# Substitutions in an antibody Fv against ExbD

The target was the biopolymer transporter ExbD from an Acidobacteriota bacterium.

Target sequence: MRNRQQSQQSRTIVIQIVWTTNGQPPALKINQENVRWEDLETRLAEIYLKRAEKVAFVRGDADVDFQYVADVIDVAHHAGVERIGLLTEQPESGGE

Starting Fv, numbered sequentially along each chain: VH: EVQLQQSGAELVRPGASVKLSCTASGFSLNVNSIHWVKQRPEQGLEWIGRILAGLGIIEYDPSFQGKATITADTSSNTAYLELSSLTSEDTAVYYCTRIYYYRGAGRAYWGQGTSVTVSS VL: DIQMTQSPASLSASVGETVTITCRASGNIDNRLAWYQQKQGKSPQLLVYNAYNLVDGVPSRFSGSGSGTQYSLKINSLQPEDFGSYYCQHYYEGPRLTFGGGTKLEVK

The two are predicted to dock like this:
């Protein structure tokens, strides 16, 4: 039987914390979409209005101060995310 | 412009209930939290709880469980605080607030407060 | 729960003096601390967040400092409009807002 590739309908929410430069806050992305720090809470709440599972993963670049990871986790909890996983590298199944 | 407009002062008898309102403009309660804070005369500030209405999230400080009920009507962009079984300890000013403290952005919007007086 | 102990509870000072208000947390709060000013009959006004970031429009005579469990608000060269109450507030524990007991700053 042939497998048919269907369009992915349920993507894992990954919040990426991207190193930029010394003395500047890192950049943020939600599943490749750039988001400003001041918009992160609202944007996550908008996403989770449409989802039954309130799960996110957070990935920070190697040089990102852990304080920024903690800040993102706090914002996600305030936005209603119930479970947050930390990623140290790209998961094999979550690649491209 | 962001504003939080609260309902007017209340004078109530012990044992009664009261329902206070907080109407937001300039942002949606559907995706933004509102907190409630109590301040008794000449006393500090106490967190009561918060609501994130679109996601159905309501959280209370344990000391306000059974005393306070937080609700919202997203169609009118209004949050509510109901206080039950009123005693003299409930005499206070009650604030609603929208607070955001993250990197590069620090904002706090407070309603004007609603005075509740519990008197025999 | 991480509690905030604010001191002093009251403070008398003259215009032009420098004062310091201190808050101690019962556990590490990682600079997740705000300072509020409240004048009689008014809502609280945010002065500082993240322990040391001044809100736009707050005079530079206000400064926050500290880390871990110990934090301070310093007001240089007090002005007449600075008298009122001050509160610290941490936000380390999720959505909970935990306030210190307050400091009433009065003119001597």

Every structure and binding effect described here came from computation, not experiment.

## Heavy-chain L52F

Owing to L52F, the predicted complex weakened. Leu52 in CDR-H2 had rested against target Ala79. Phenylalanine may have been too bulky there, but the variant could not be placed reliably.

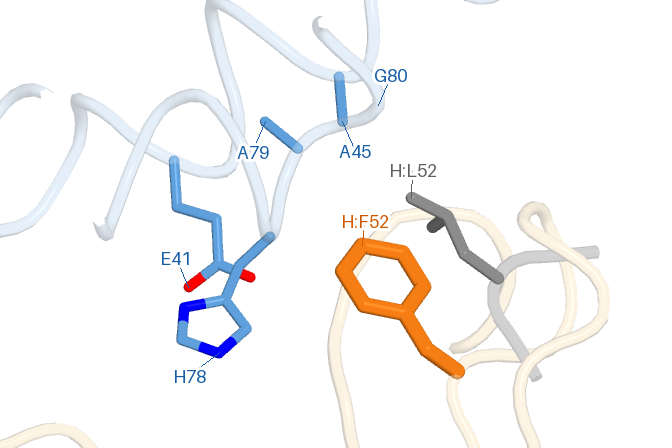
Heavy-chain L52F near target Ala45 and Ala79, with the old side chain gray, the new one orange and target residues blue. Here and below, any dashes link polar atoms that lie close in one sampled model; the description keeps to bonds found in a majority of the models.

## Heavy-chain N32D/L52F/A105L

For predicted binding, N32D/L52F/A105L was detrimental. Asn32 in CDR-H1 had hydrogen-bonded to target Thr42, and Ala105 in CDR-H3 had touched target Glu38. The new contacts were uncertain. Aspartate may have suited this acidic helix poorly, though L52F had already been unfavorable alone.

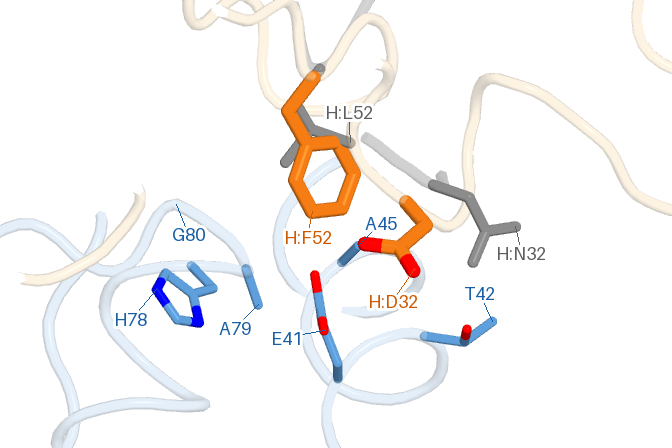
Heavy-chain N32D and L52F, overlaid on the earlier pose, near target Thr42 and Ala79.

## Heavy-chain V31Q/Y102S

The V31Q/Y102S variant was modelled to bind more weakly than the working design, still the starting Fv. Val31 had nestled among target Thr42, Ala45, Glu46 and Leu49, while Tyr102 had met target Val75 and hydrogen-bonded to His78. No dependable binding mode emerged, but both substitutions plausibly sacrificed nonpolar contact.

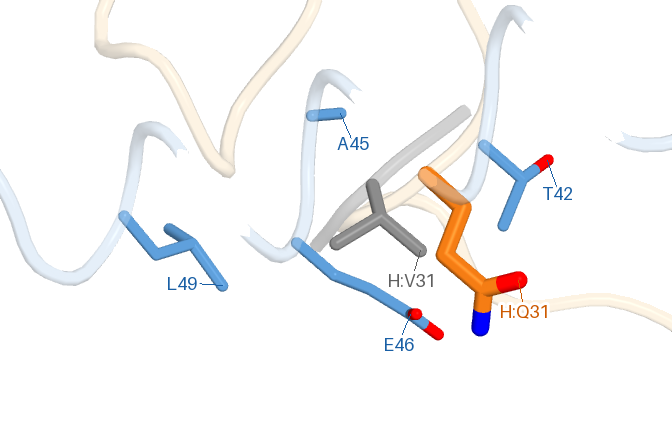
Heavy-chain V31Q, overlaid on the earlier pose, near target Thr42, Ala45, Glu46 and Leu49.

## Heavy-chain L55F

In silico, the L55F variant's affinity declined. Leu55 in CDR-H2 had covered target Ala45, Tyr48 and Leu49. Phenylalanine's placement was unresolved; since it is also hydrophobic, shape was the likelier problem.

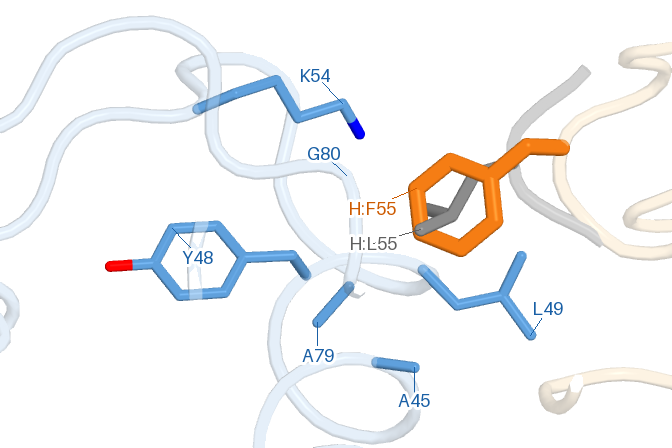
Heavy-chain L55F near target Ala45, Tyr48 and Leu49.

## Heavy-chain S33L/Y100K

With S33L/Y100K, the computed complex weakened. Ser33 had only grazed target Glu41 and His78, and Tyr100 had lain against target Glu38. Lysine might seem a natural partner for glutamate, but the model was too uncertain to show a pairing or explain the decline.

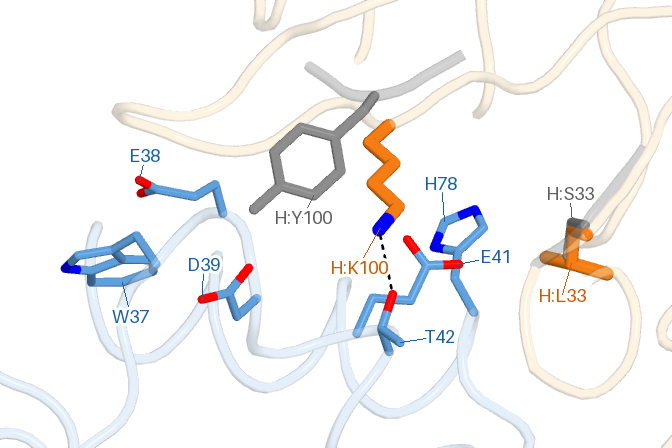
Heavy-chain S33L/Y100K near target Glu38, Glu41 and His78.

## Heavy-chain N32P with light-chain G94A/P95V

Combining N32P with G94A/P95V was detrimental to predicted binding. Proline could not reproduce the side-chain hydrogen bonding of heavy-chain Asn32, which had engaged target Thr42. In CDR-L3, the Gly94 backbone had hydrogen-bonded to target His78, with Pro95 leaning on the same residue. These glycine and proline exchanges may have reshaped the loops, although the resulting geometry was unclear.

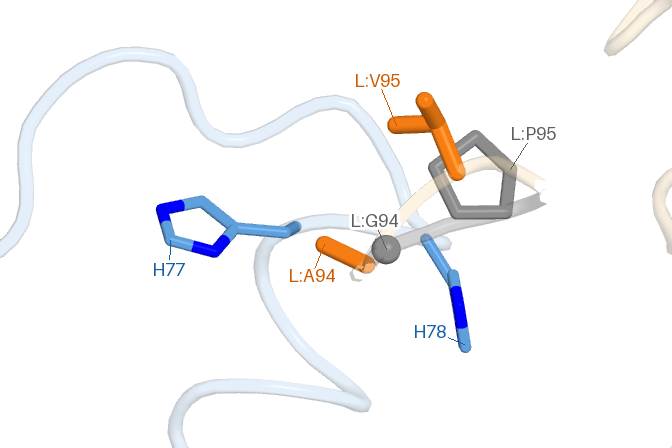
Light-chain G94A/P95V, overlaid on the earlier pose, near target His77 and His78.

## Heavy-chain Y101K

The Y101K variant was predicted to bind far more strongly and became the working design. Tyr101 in CDR-H3 had made no consistent target contact. Lysine formed a salt bridge with target Asp74, and both hydrogen-bonded to and lay against His78. Its long, positively tipped side chain apparently put an idle position to use.

Elsewhere, heavy-chain Ser33 gained a hydrogen bond to target Glu41, while heavy-chain Asn32 and Arg50 settled against target Thr42 and His78, respectively. Light-chain Arg32 gave up its own bridge to Asp74, and light-chain Pro95 left His78.

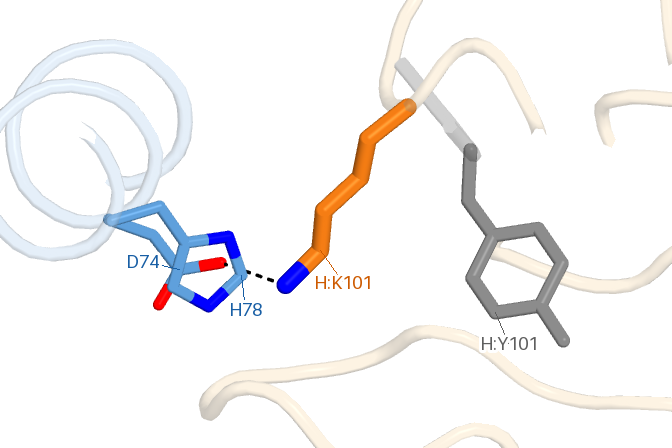
Heavy-chain Y101K near target Asp74 and His78.

## Heavy-chain L55I with light-chain E93N

In silico, the L55I/E93N variant's affinity fell far below that of the working design. Heavy-chain Leu55 had covered target Ala45, Tyr48 and Leu49, whereas light-chain Glu93 had only brushed target Asp74. Isoleucine branches closer to the backbone and may have fitted poorly, but no trustworthy structure emerged and neither substitution was tested alone.

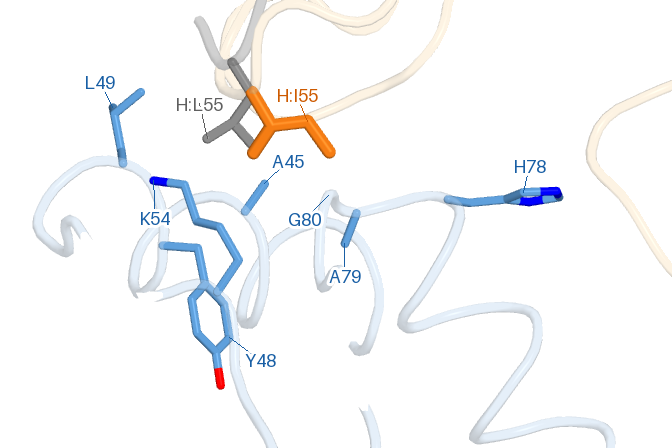
Heavy-chain L55I, overlaid on the earlier pose, near target Ala45, Tyr48 and Leu49.

## Heavy-chain L52D/G54F

Owing to L52D/G54F, the modelled complex weakened sharply. Leu52 had by then contacted both target Ala45 and Ala79, and Gly54 had skimmed target Leu49. The new arrangement was uncertain, but a charge against two methyl groups or a large ring replacing glycine could each have been costly.

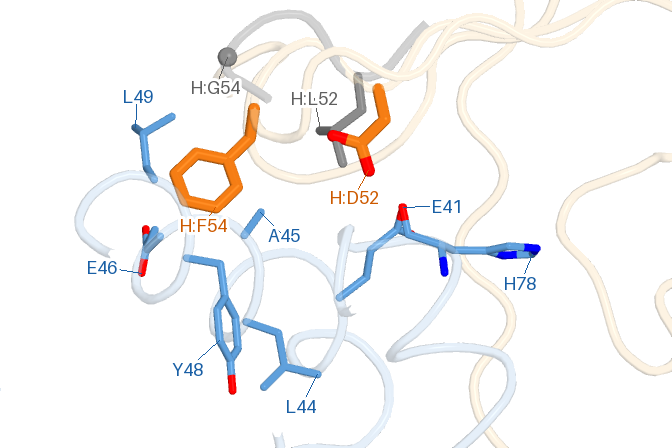
Heavy-chain L52D/G54F, overlaid on the earlier pose, near target Ala45 and Leu49.

## Heavy-chain R98G with light-chain R32H

For predicted binding, R98G/R32H was highly detrimental. Light-chain Arg32 had formed a salt bridge with target Asp71, which the shorter, mostly neutral histidine would struggle to replace. Heavy-chain Arg98 had hardly reached target Thr42 but may have supported the base of CDR-H3. Without a reliable model, either explanation remained possible.

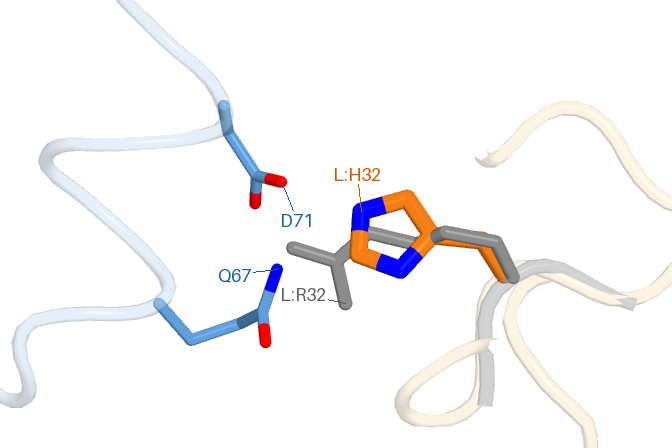
Light-chain R32H, overlaid on the earlier pose, near target Gln67 and Asp71.

## Heavy-chain S33N/L52I/G104S

The S33N/L52I/G104S variant was expected to bind far more weakly than the working design. Ser33 had hydrogen-bonded to target Glu41, Leu52 had contacted target Ala45 and Ala79, and Gly104 had just touched target Glu38. These modest changes may have disturbed a close fit, but the new contacts could not be established.

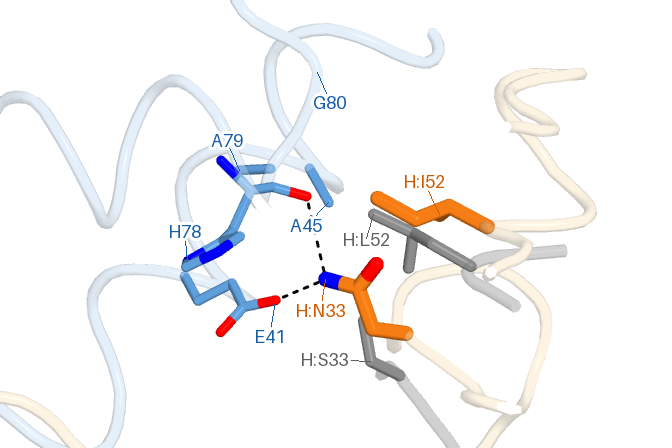
Heavy-chain S33N and L52I near target Glu41, Ala45 and Ala79.

## Heavy-chain N32I/R103G

In silico, the N32I/R103G variant's affinity dropped steeply. Ile32 still touched target Thr42 but lost the hydrogen bond. Arg103 had lain against target Trp37 and Tyr68 and formed a salt bridge with Asp71; glycine offered only a backbone hydrogen bond to Asp71.

Light-chain Arg32 regained target Asp74. However, heavy-chain Ser33 lost its bond to target Glu41, and heavy-chain Arg50 and Leu55 lost packing against target His78 and Ala45, respectively, suggesting a broader loosening.

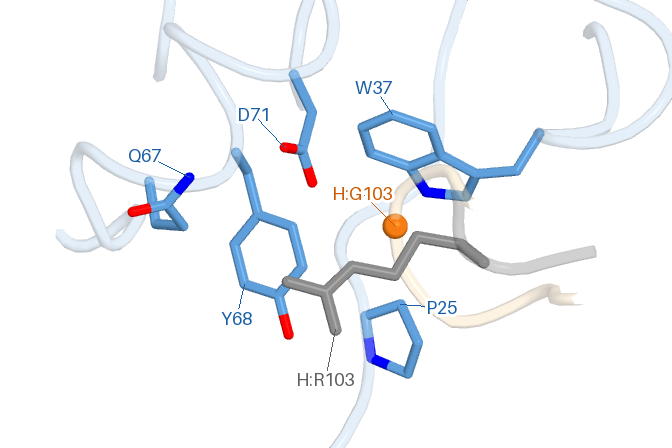
Heavy-chain R103G near target Trp37, Tyr68 and Asp71.

## Heavy-chain R103N/G104P

Owing to R103N/G104P, the predicted complex strengthened, and this variant became the working design. Asn103 kept none of the arginine's contacts, so that salt bridge was dispensable in this setting. Pro104 lay against target Trp37, where glycine had only grazed Glu38. Proline pairs well with aromatic rings and may also have stiffened the loop, though its contribution was not isolated.

Heavy-chain Tyr102 moved from target Val75 to Tyr68. Target His78 gained a hydrogen bond from heavy-chain Arg50 while losing those with heavy-chain Lys101 and light-chain Gly94.

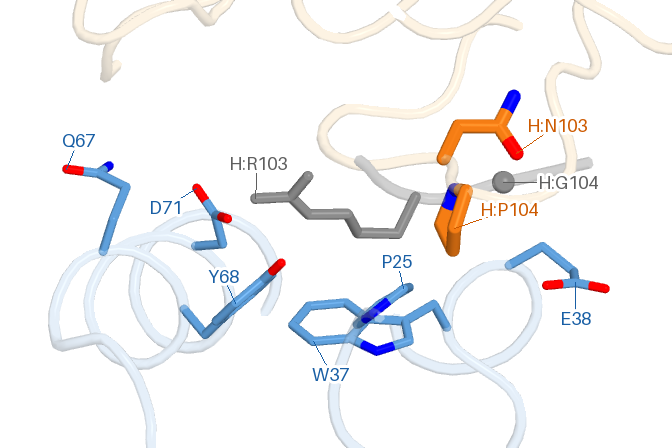
Heavy-chain R103N/G104P near target Trp37, Glu38, Tyr68 and Asp71.

## Light-chain D30H/N53S/E93T

For predicted binding, D30H/N53S/E93T was beneficial, and all three substitutions were carried forward. His30 in CDR-L1 kept the aspartate's contact with target Gln67 and added a hydrogen bond. Position 53 still had no regular target partner, and position 93 still only brushed target Asp74. Removing two negative charges near an acidic surface may have helped.

Heavy-chain Lys101, Asn103 and Pro104 also picked up contacts with target Val75, Glu38 and Pro25, respectively. No single substitution could be credited.

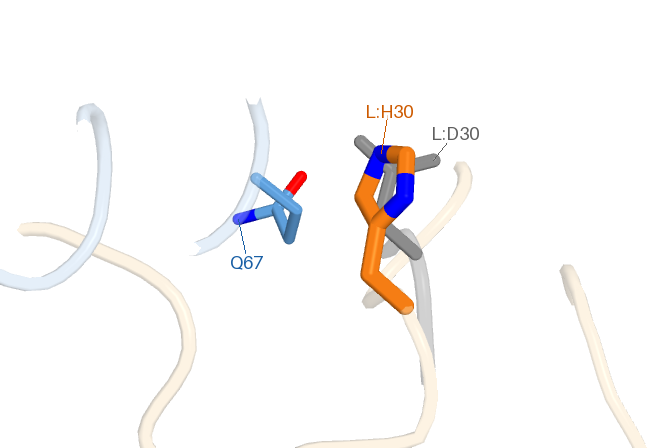
Light-chain D30H beside target Gln67.

## Heavy-chain L52F on the updated design

The L52F variant was predicted to bind more weakly than the working design. Phe52 kept target Ala45 and Ala79 and also reached Glu41, while heavy-chain Leu55 gained Ala79. However, heavy-chain Ser33 lost its hydrogen bond to Glu41. The ring's extra contact seemingly did not repay the disturbance around it.

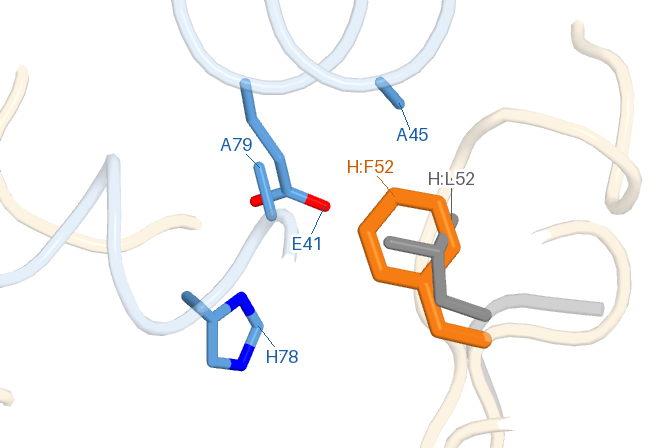
Heavy-chain L52F near target Glu41, Ala45 and Ala79.

## What the predictions favor against ExbD

The best design carried heavy-chain Y101K/R103N/G104P and light-chain D30H/N53S/E93T. It had a confidently modelled interface and far better predicted binding than the starting Fv.

Final sequence: VH: EVQLQQSGAELVRPGASVKLSCTASGFSLNVNSIHWVKQRPEQGLEWIGRILAGLGIIEYDPSFQGKATITADTSSNTAYLELSSLTSEDTAVYYCTRIYKYNPAGRAYWGQGTSVTVSS VL: DIQMTQSPASLSASVGETVTITCRASGNIHNRLAWYQQKQGKSPQLLVYNAYSLVDGVPSRFSGSGSGTQYSLKINSLQPEDFGSYYCQHYYTGPRLTFGGGTKLEVK

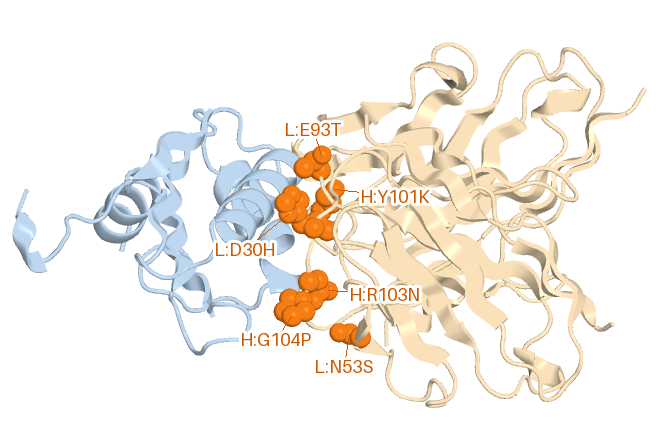
The final complex, with the target pale blue, the binder pale orange and side chains differing from the start as orange spheres.

The predictions favor positive charge facing the target's aspartates: heavy-chain Lys101 at Asp74, the clearest single gain, and light-chain Arg32 at Asp71. They also favor aliphatic side chains, heavy-chain Val31, Leu52 and Leu55, over the target patch formed by Ala45, Tyr48, Leu49 and Ala79.

Rings suited the target's Trp37 region, where heavy-chain Tyr102 and Pro104 sat in the best model. Hydrogen bonds completed the interface, linking heavy-chain Asn32, Ser33 and Arg50 to target Thr42, Glu41 and His78, respectively, and light-chain His30 to target Gln67.

The models argue against phenylalanine at heavy-chain 52 or 55. More tentatively, since these changes came only in combinations, they discourage other replacements of those leucines, substitutions at heavy-chain 31 to 33, and loss of light-chain Arg32.